# Reshaping a nanobody interface on a polyketide cyclase

The starting design was a 113-residue nanobody modelled against a polyketide cyclase from Tyzzerella sp. An114, lying across several of the target's strands and their adjoining loops. The structures and binding effects described here were all computed, and only experiments could confirm them.

Target sequence: MEKCMSSRICHIFNFNLKDVWNVITDIKSCDWRSDTLHIQITEGGKGFIEYYKNGNVNIFKILEKNKYRYYKLKIINKNFKGIWEGSFYPLKNNRTQIVFSKKIYVEKPIKRFLAKHLWNIRNLQIQYIKDVERRLMEMKCHE

Starting nanobody: QVQLQESGGGLVQAGGSLRLSCAASGNNISDGYVGWYRQAPGKEREFVAAIIWEEYIVYADSVKGRFTISRDNAKNTVYLQMNSLKPEDTAVYYCASQGPRYWGQGTQVTVSS

In silico complex, binder last:
């Protein structure tokens, strides 16, 4: 019996949809990511592996990639499986709203394990958004 | 701290086989990623194959079906069995741990026609 932990974050970037999409879906570079050491593209571009500075590894499979609208990834980790989803909405004045959802499935969670992982999931999503914001600012300054 | 030593390279005729070994010390290769990369003269280093955790295996399209990665956890060693070798497989082969964090010195593989 699978147990699901989830975290959903909405955020507005003061950047246009194309730039936000390109940063988030770029699997060719990871120097802007605070947690990521390396990304290895796999399956001819249908998947990729993220190696983190703390030694953890996540394997991703691209389930859906609807340009400028929706990006869905399967997550495979040593201890869990998960789904990451991102929805992208253009807003007035060159802004972009995103809705990110991460769902983690663990076979035999206990209460403390669930709470720890939910807190960690949200913190990682928040840090990811900060990294994206920083990257967008860097790109704008170099134009 | 982490040391990786490749061996098993050499000269072989096209259609032949070689088995590369990567012996690790300073870390347990079953905890994460161990992979093989190769670099031909004048080209970028490219991914060949990886074994992740216990048994999640990934191959580059160019070697799938010809190369087989395996691991012996008791010996802390990863192997690359290379069959049906082609001249384009000629390269220095590198073992890497934790993605590109730790690298061996490389072993030369030369495939003659």
């Amino acid at each position: 019996m699978e147990k699901c932990m989830s975290s959903r974050i909405c955020h507005i970037f003061n950047f246009n949809l194309k730039d936000v999409w390109n940063v988030i879906t770029d699997i060719k570079s990871c120097d802007w990511r605070s947690d990521t050491l390396h990304i290895q593209i796999t399956e001819g571009g249908k998947g990729f592996i993220e190696y983190y500075k703390n030694g953890n590894v996540n394997i991703f499979k691209i389930l859906e990639k609807n340009k400028y609208r929706y990006y869905k990834l399967k997550i495979i980790n040593k201890n869990f499986k998960g789904i990451w989803e991102g929805s992208f909405y253009p807003l007035k004045n060159n802004r972009t709203q995103i809705v990110f959802s991460k769902k983690i499935y663990v076979e035999k969670p206990i209460k403390r394990f669930l709470a720890k992982h939910l807190w960690n999931i949200r913190n990682l999503q928040i840090q990811y958004i900060k990294d994206v914001e920083r990257r967008l600012m860097e790109m704008k300054c170099h134009e | 701290q982490v040391q990786l030593q490749e061996s098993g390279g050499g000269l072989v005729q096209a259609g032949g086989s070689l088995r590369l070994s990567c012996a690790a010390s300073g870390n347990n290769i079953s905890d994460g990623y161990v992979g093989w990369y190769r670099q031909a003269p004048g080209k970028e280093r490219e991914f060949v194959a990886a074994i992740i955790w216990e048994e999640y295996i990934v191959y580059a399209d160019s070697v799938k079906g010809r190369f087989t990665i395996s691991r012996d956890n008791a010996k802390n060693t990863v192997y690359l069995q290379m069959n049906s070798l082609k001249p384009e497989d000629t390269a220095v082969y590198y073992c890497a741990s934790q993605g590109p964090r730790y690298w061996g010195q490389g072993t030369q593989v030369t495939v003659s026609s």

Residues are numbered sequentially along each chain, without an antibody numbering scheme. The binder's CDR2 covered a largely hydrophobic patch of the target: I52 lay against I49 and I59, Y56 against I59 and I76, and V58 against T42, while W53 spread over V57, I59, I76, N77 and K78. The binder's Y33, in CDR1, rested on target Y51, and its framework residue F47 on target Q40. From CDR3, P100 met target H38, and R101 hydrogen-bonded to the backbone of target K53.

Each candidate was made from, and compared with, the best design up to that point, called the parent.

## 1. D31->S and G32->E

The predicted verdict on D31->S with G32->E was improved binding. In the binder's CDR1, D31 had only grazed target K78, and G32 had no steady contact. S31 made no lasting contact either, but E32 formed a salt bridge with K78, and binder Y33 gained packing and a backbone hydrogen bond at target G55. The charge pair is a plausible explanation, although neither replacement was tested alone. Both were carried forward.

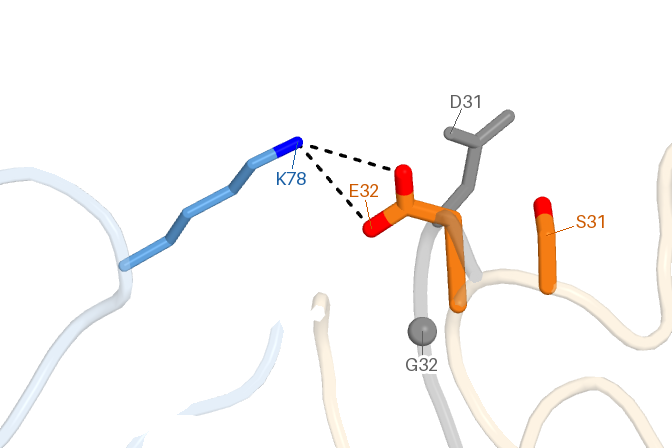
D31->S and G32->E are shown near target K78, with old side chains in gray, new ones in orange and target residues in blue. These views use one predicted model apiece and draw its polar contacts as dashes; only those that persist from model to model count as bonds in the text.

## 2. Y56->R and R101->A

The computed consequence of Y56->R with R101->A was greatly weakened binding. The parent's Y56 had covered target I59 and I76, and its R101 had bonded to the backbone of target K53. The candidate found no reliable pose. A charge on the hydrophobic patch or the truncation in CDR3 could have been responsible, and the parent was kept.

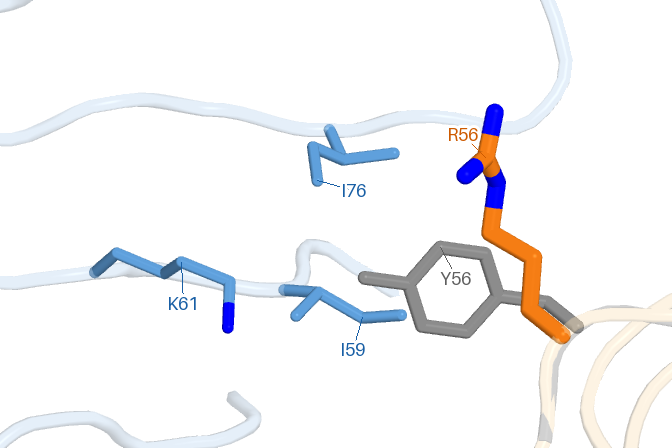
Y56->R is shown with target I59, K61 and I76.

## 3. Y56->F

Y56->F was expected to weaken the complex. Phenylalanine still lay on target I59 and I76, but binder V58 lost its packing on target I49, and binder D61 its hydrogen bond to the backbone of target G44. The missing hydroxyl may have influenced how the binder settled, though the local contacts did not show how. Tyrosine stayed.

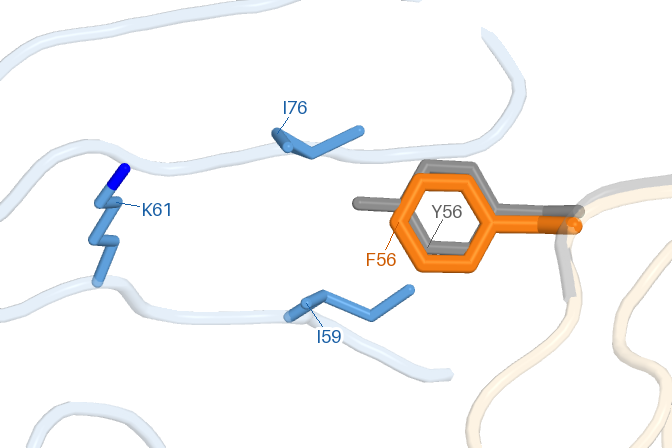
Y56->F is shown beside target I59, K61 and I76.

## 4. W53->G

With W53->G, the binder was predicted to hold the target more tightly. The CDR2 tryptophan had spanned target V57, I59, I76, N77 and K78, whereas glycine merely brushed the last two. The pose shifted. Binder Y33 gave up target G55, packed against target I49 and Y51, and hydrogen-bonded to Y51, while binder V58 left target I49. Despite its broad footprint, the indole had perhaps propped the binder in a less favorable position. This candidate became the parent.

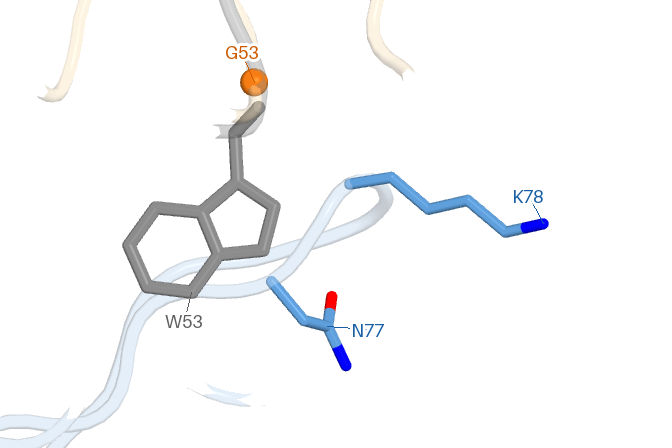
W53->G is shown near target N77 and K78, with the old binder laid onto the new pose.

## 5. S31->Q

Against the parent, the S31->Q candidate was probably an equally good binder. Serine had by now come within glancing reach of target K78 and K111, and glutamine only skimmed K78. The longer polar side chain apparently found nothing useful at this edge of the interface, so S31 remained.

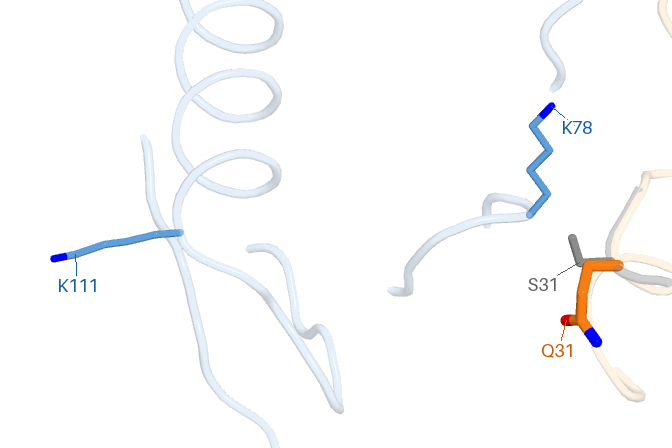
S31->Q is shown with target K78 and K111.

## 6. P100->L

Where P100->L was made, predicted affinity climbed. Leucine packed against target H38 and Y51, as proline had, but the surrounding CDR3 contacts changed. Binder G99 gained a backbone-to-backbone hydrogen bond with target G55, and binder R101 left target L37 to lie against target N54 and bond to its backbone. Binder I52 also lost touch with target I76. Removing proline's ring constraint may have let CDR3 fit the target loop better. The replacement was carried forward.

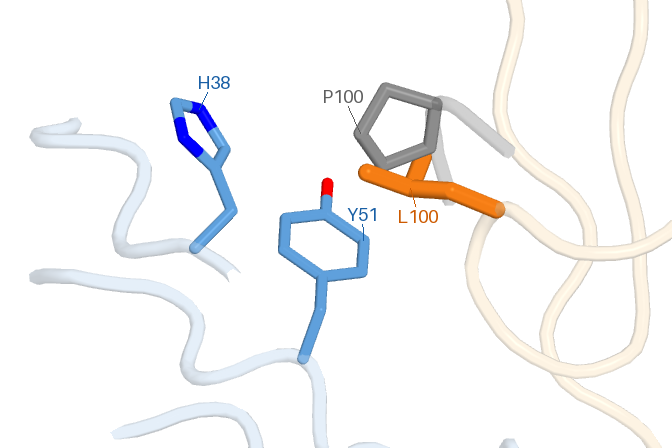
P100->L is shown against target H38 and Y51.

## 7. R101->Y

For R101->Y, the modelled verdict was steady binding. The binder's arginine had rested on target N54 and G55 and bonded to the N54 backbone. Tyrosine instead lay along target L37, K53 and G55 and bonded to the K53 backbone. One set of loop contacts seemed to substitute for the other, with no need for a positive charge. The parent kept R101.

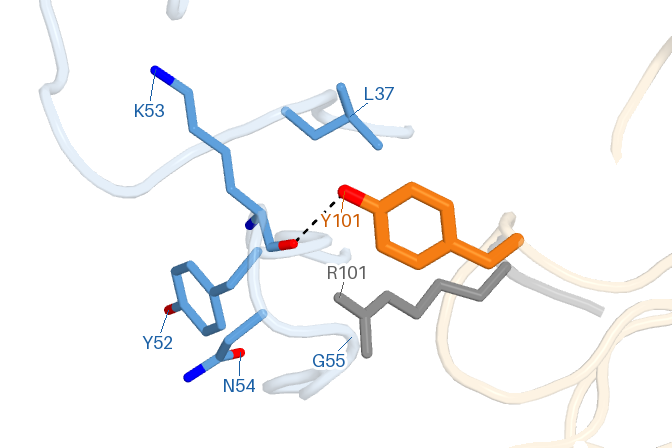
R101->Y is shown with target L37, Y52, K53, N54 and G55.

## 8. Y56->P

Y56->P had the predicted consequence of weakening binding. Proline still reached target I59 and I76, but packing was lost elsewhere: binder E32 on target K78, F47 on target T42, and D61 on target E43. A small, rigid ring probably could not seat CDR2 as tyrosine had, and the candidate was set aside.

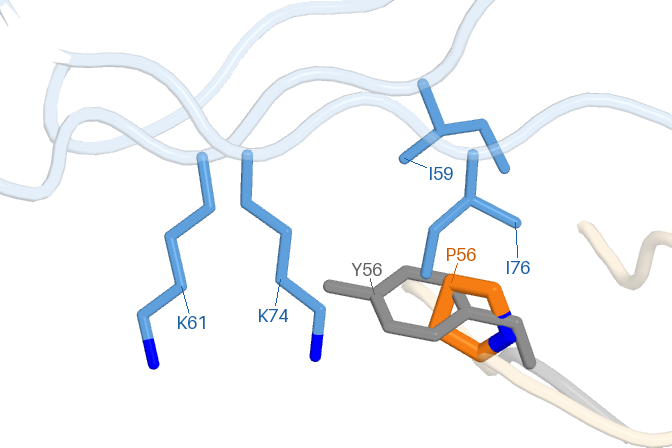
Y56->P is shown near target I59, K61, K74 and I76.

## 9. Y33->P

Y33->P was expected to make the complex weaker. The binder's tyrosine had hydrogen-bonded to target Y51 and packed against Y51, V57 and I59, of which proline retained only V57. Binder L100 picked up target L37, but E32 and F47 lost their packing on target K78 and T42, respectively. Losing both the aromatic surface and the hydroxyl was the likely cost. Y33 was retained.

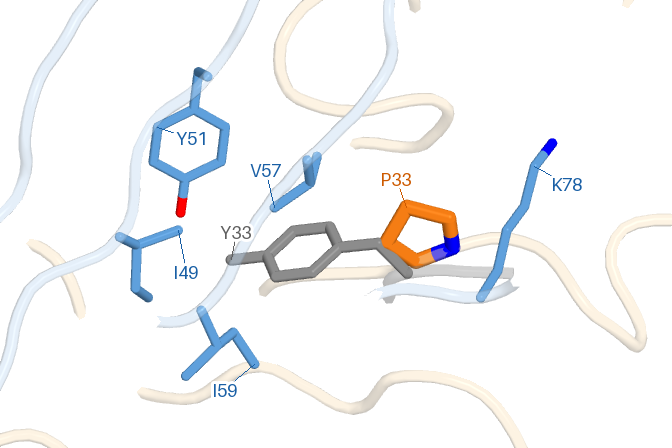
Y33->P is shown among target I49, Y51, V57, I59 and K78.

## 10. Y56->I

Carrying Y56->I, the binder was modelled as gripping the target more loosely. Tyrosine had bridged target I59 and I76, whereas isoleucine reached only I76, and binder E32 no longer packed on target K78. Hydrophobicity alone appeared insufficient here without tyrosine's shape and hydroxyl. The parent stood.

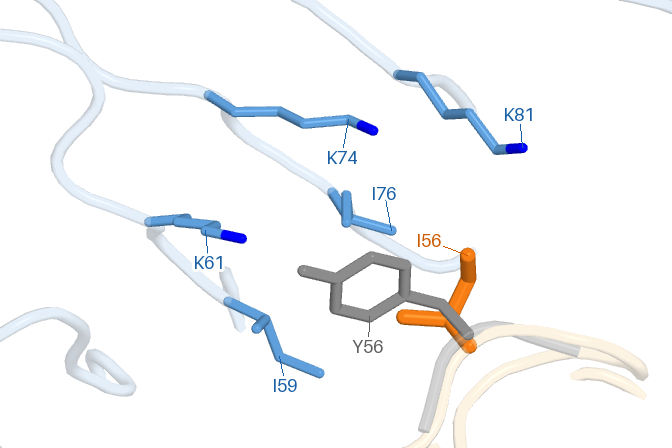
Y56->I is shown with target I59, K61, K74, I76 and K81.

## 11. S31->N and R101->Y

The candidate with S31->N and R101->Y was probably about as good a binder as the parent. N31, like the serine, only grazed target K78. Y101 again traded the arginine's hold on target N54 for packing on L37 and K53 and a bond to the K53 backbone, while staying on G55. Binder I52 gained contact with target V57. The result agreed with the earlier tolerance at both positions, and neither replacement was kept.

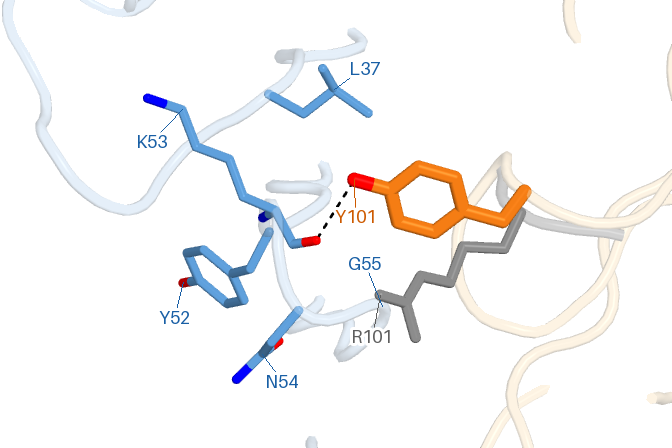
R101->Y is shown alongside target L37, Y52, K53, N54 and G55.

## 12. E32->D

With E32->D, computed affinity was preserved. The binder's glutamate had both packed against target K78 and formed a salt bridge with it, and the shorter aspartate kept just the bridge. This suggested that the charge mattered more than side-chain length. The parent retained E32.

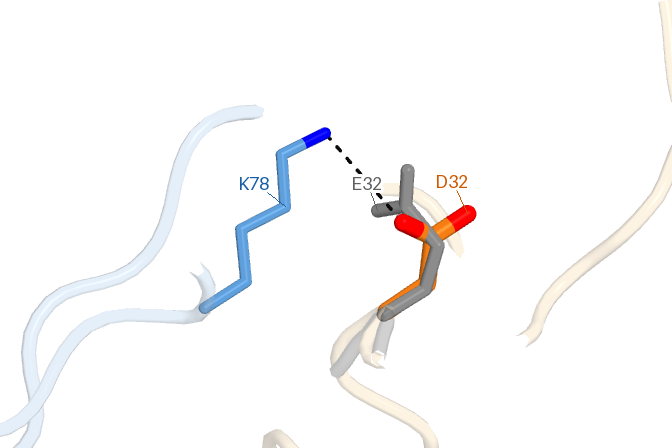
E32->D is shown next to target K78.

## 13. G99->K

The predicted verdict on G99->K was much worse binding. The CDR3 glycine had shared a backbone hydrogen bond with target G55, and with lysine no dependable pose emerged. So close an approach of two backbones may leave no room for a long, charged side chain, or may need a conformation that favors glycine. G99 stayed.

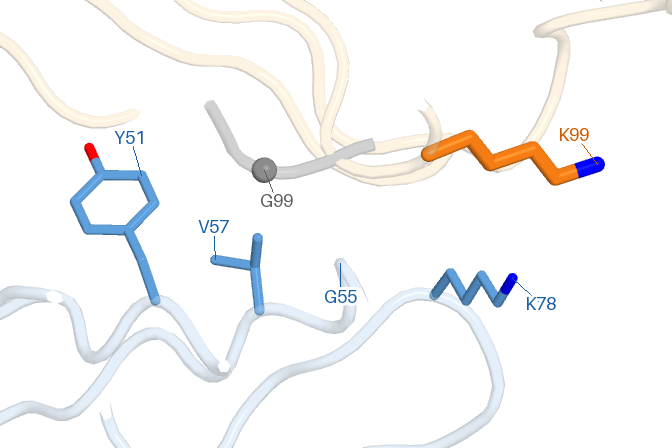
G99->K is shown near target Y51, G55, V57 and K78, with the variant laid onto the earlier design's pose.

## 14. G53->A

In the calculations, G53->A preserved binding. The binder's alanine, like its glycine, made only passing contact with target N77 and K78. Together with the tryptophan result, this suggested that smallness mattered more here than glycine's flexibility. The parent was unchanged.

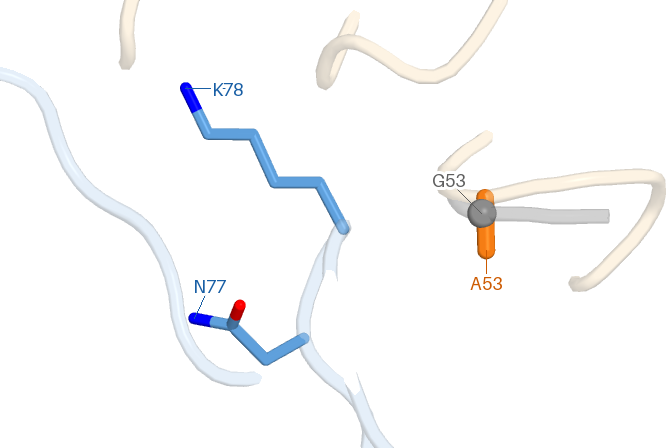
G53->A is shown beside target N77 and K78.

## 15. Y56->K

Y56->K was expected to weaken the complex severely. The binder adopted a different pose, in which the lysine bonded to the backbone of target L37, away from the I59 and I76 that tyrosine had covered. That hydrophobic patch, with target lysines nearby, was probably a poor home for a positive charge. The replacement was dropped.

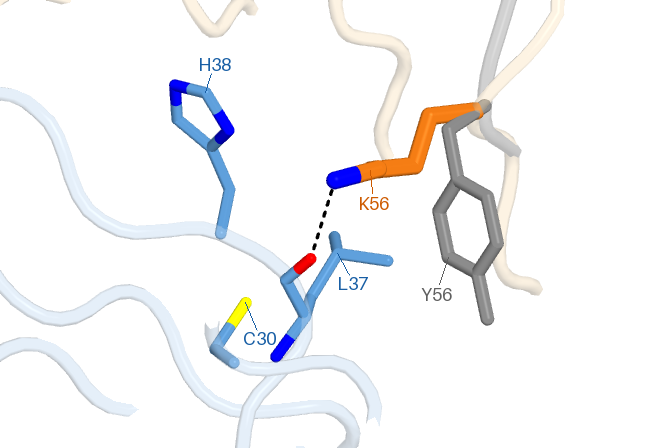
Y56->K is shown with target C30, L37 and H38, with the old binder laid onto the new pose.

## 16. I52->E

With I52->E, the binder was predicted to bind far more loosely. Its CDR2 isoleucine had packed against target I59, N77 and K78, and the glutamate candidate had no credible pose. Although K78 was close, burying a carboxylate beside I59 probably cost more than a charge pair could repay. I52 remained.

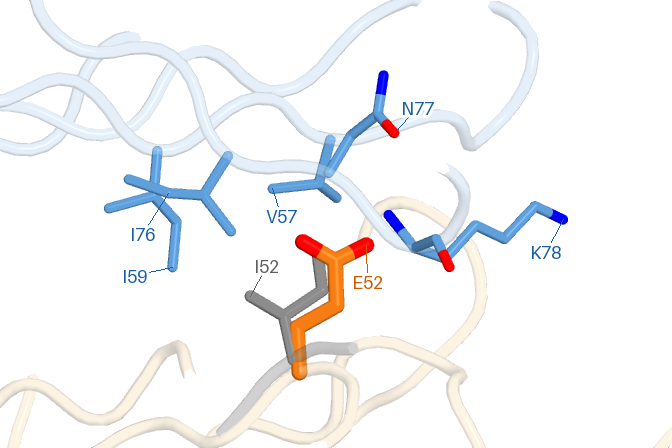
I52->E is shown near target V57, I59, I76, N77 and K78, with the variant laid onto the earlier design's pose.

## 17. Y33->R and Q98->N

Compared with the parent, the candidate with Y33->R and Q98->N was probably a much weaker binder. Binder Y33 had bonded to target Y51 and packed on Y51, V57 and I59, while Q98 had scarcely reached target G55. No trustworthy pose was found. The lost tyrosine was the likelier cause, given the proline result, but the two effects were not separated. Neither replacement was kept.

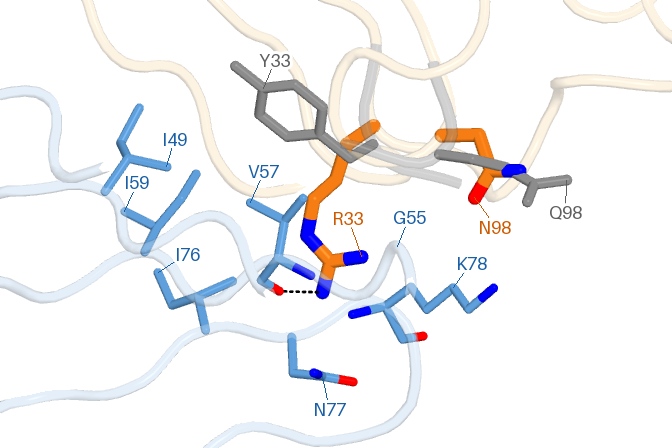
Y33->R and Q98->N are shown with target I49, G55, V57, I59, I76, N77 and K78.

## The best design and what this target wants

The best design was candidate 6, carrying D31->S, G32->E, W53->G and P100->L. It was predicted to bind far better than the start, with a confidently modelled interface.

Final nanobody: QVQLQESGGGLVQAGGSLRLSCAASGNNISSEYVGWYRQAPGKEREFVAAIIGEEYIVYADSVKGRFTISRDNAKNTVYLQMNSLKPEDTAVYYCASQGLRYWGQGTQVTVSS

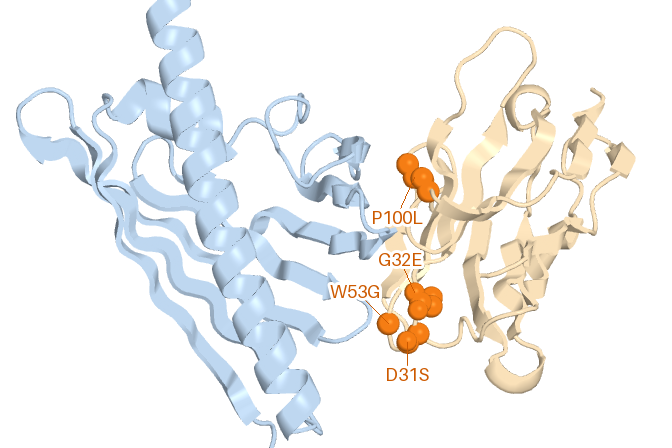
The whole final complex is shown with the target in pale blue, the binder in pale orange and the side chains that differ from the start as orange spheres.

The predictions favored an uncharged, largely hydrophobic center over target Y51, V57, I59 and I76, supplied by binder Y33, I52 and Y56. Y33 offered both a ring and a hydrogen bond, and nothing tried at 56 matched tyrosine, not even phenylalanine. Support came from binder positions that were never varied: Y37 bonded to target Y51, F47 lay on target Q40, T42 and I49, V58 on target T42 and I59, and D61 met target E43 and the G44 backbone.

Around that center, the models favored an acidic residue at binder position 32 facing target K78, and glycine or alanine at 53. In CDR3 they favored glycine at 99 against target G55, leucine at 100 on target H38 and Y51, and arginine or tyrosine at 101 bonding to the target loop's backbone. Binder position 31 accepted each neutral polar residue tried.

The predictions argued against charge in the binder's hydrophobic center, tryptophan at 53, lysine at 99, and proline at 33, 56 or 100.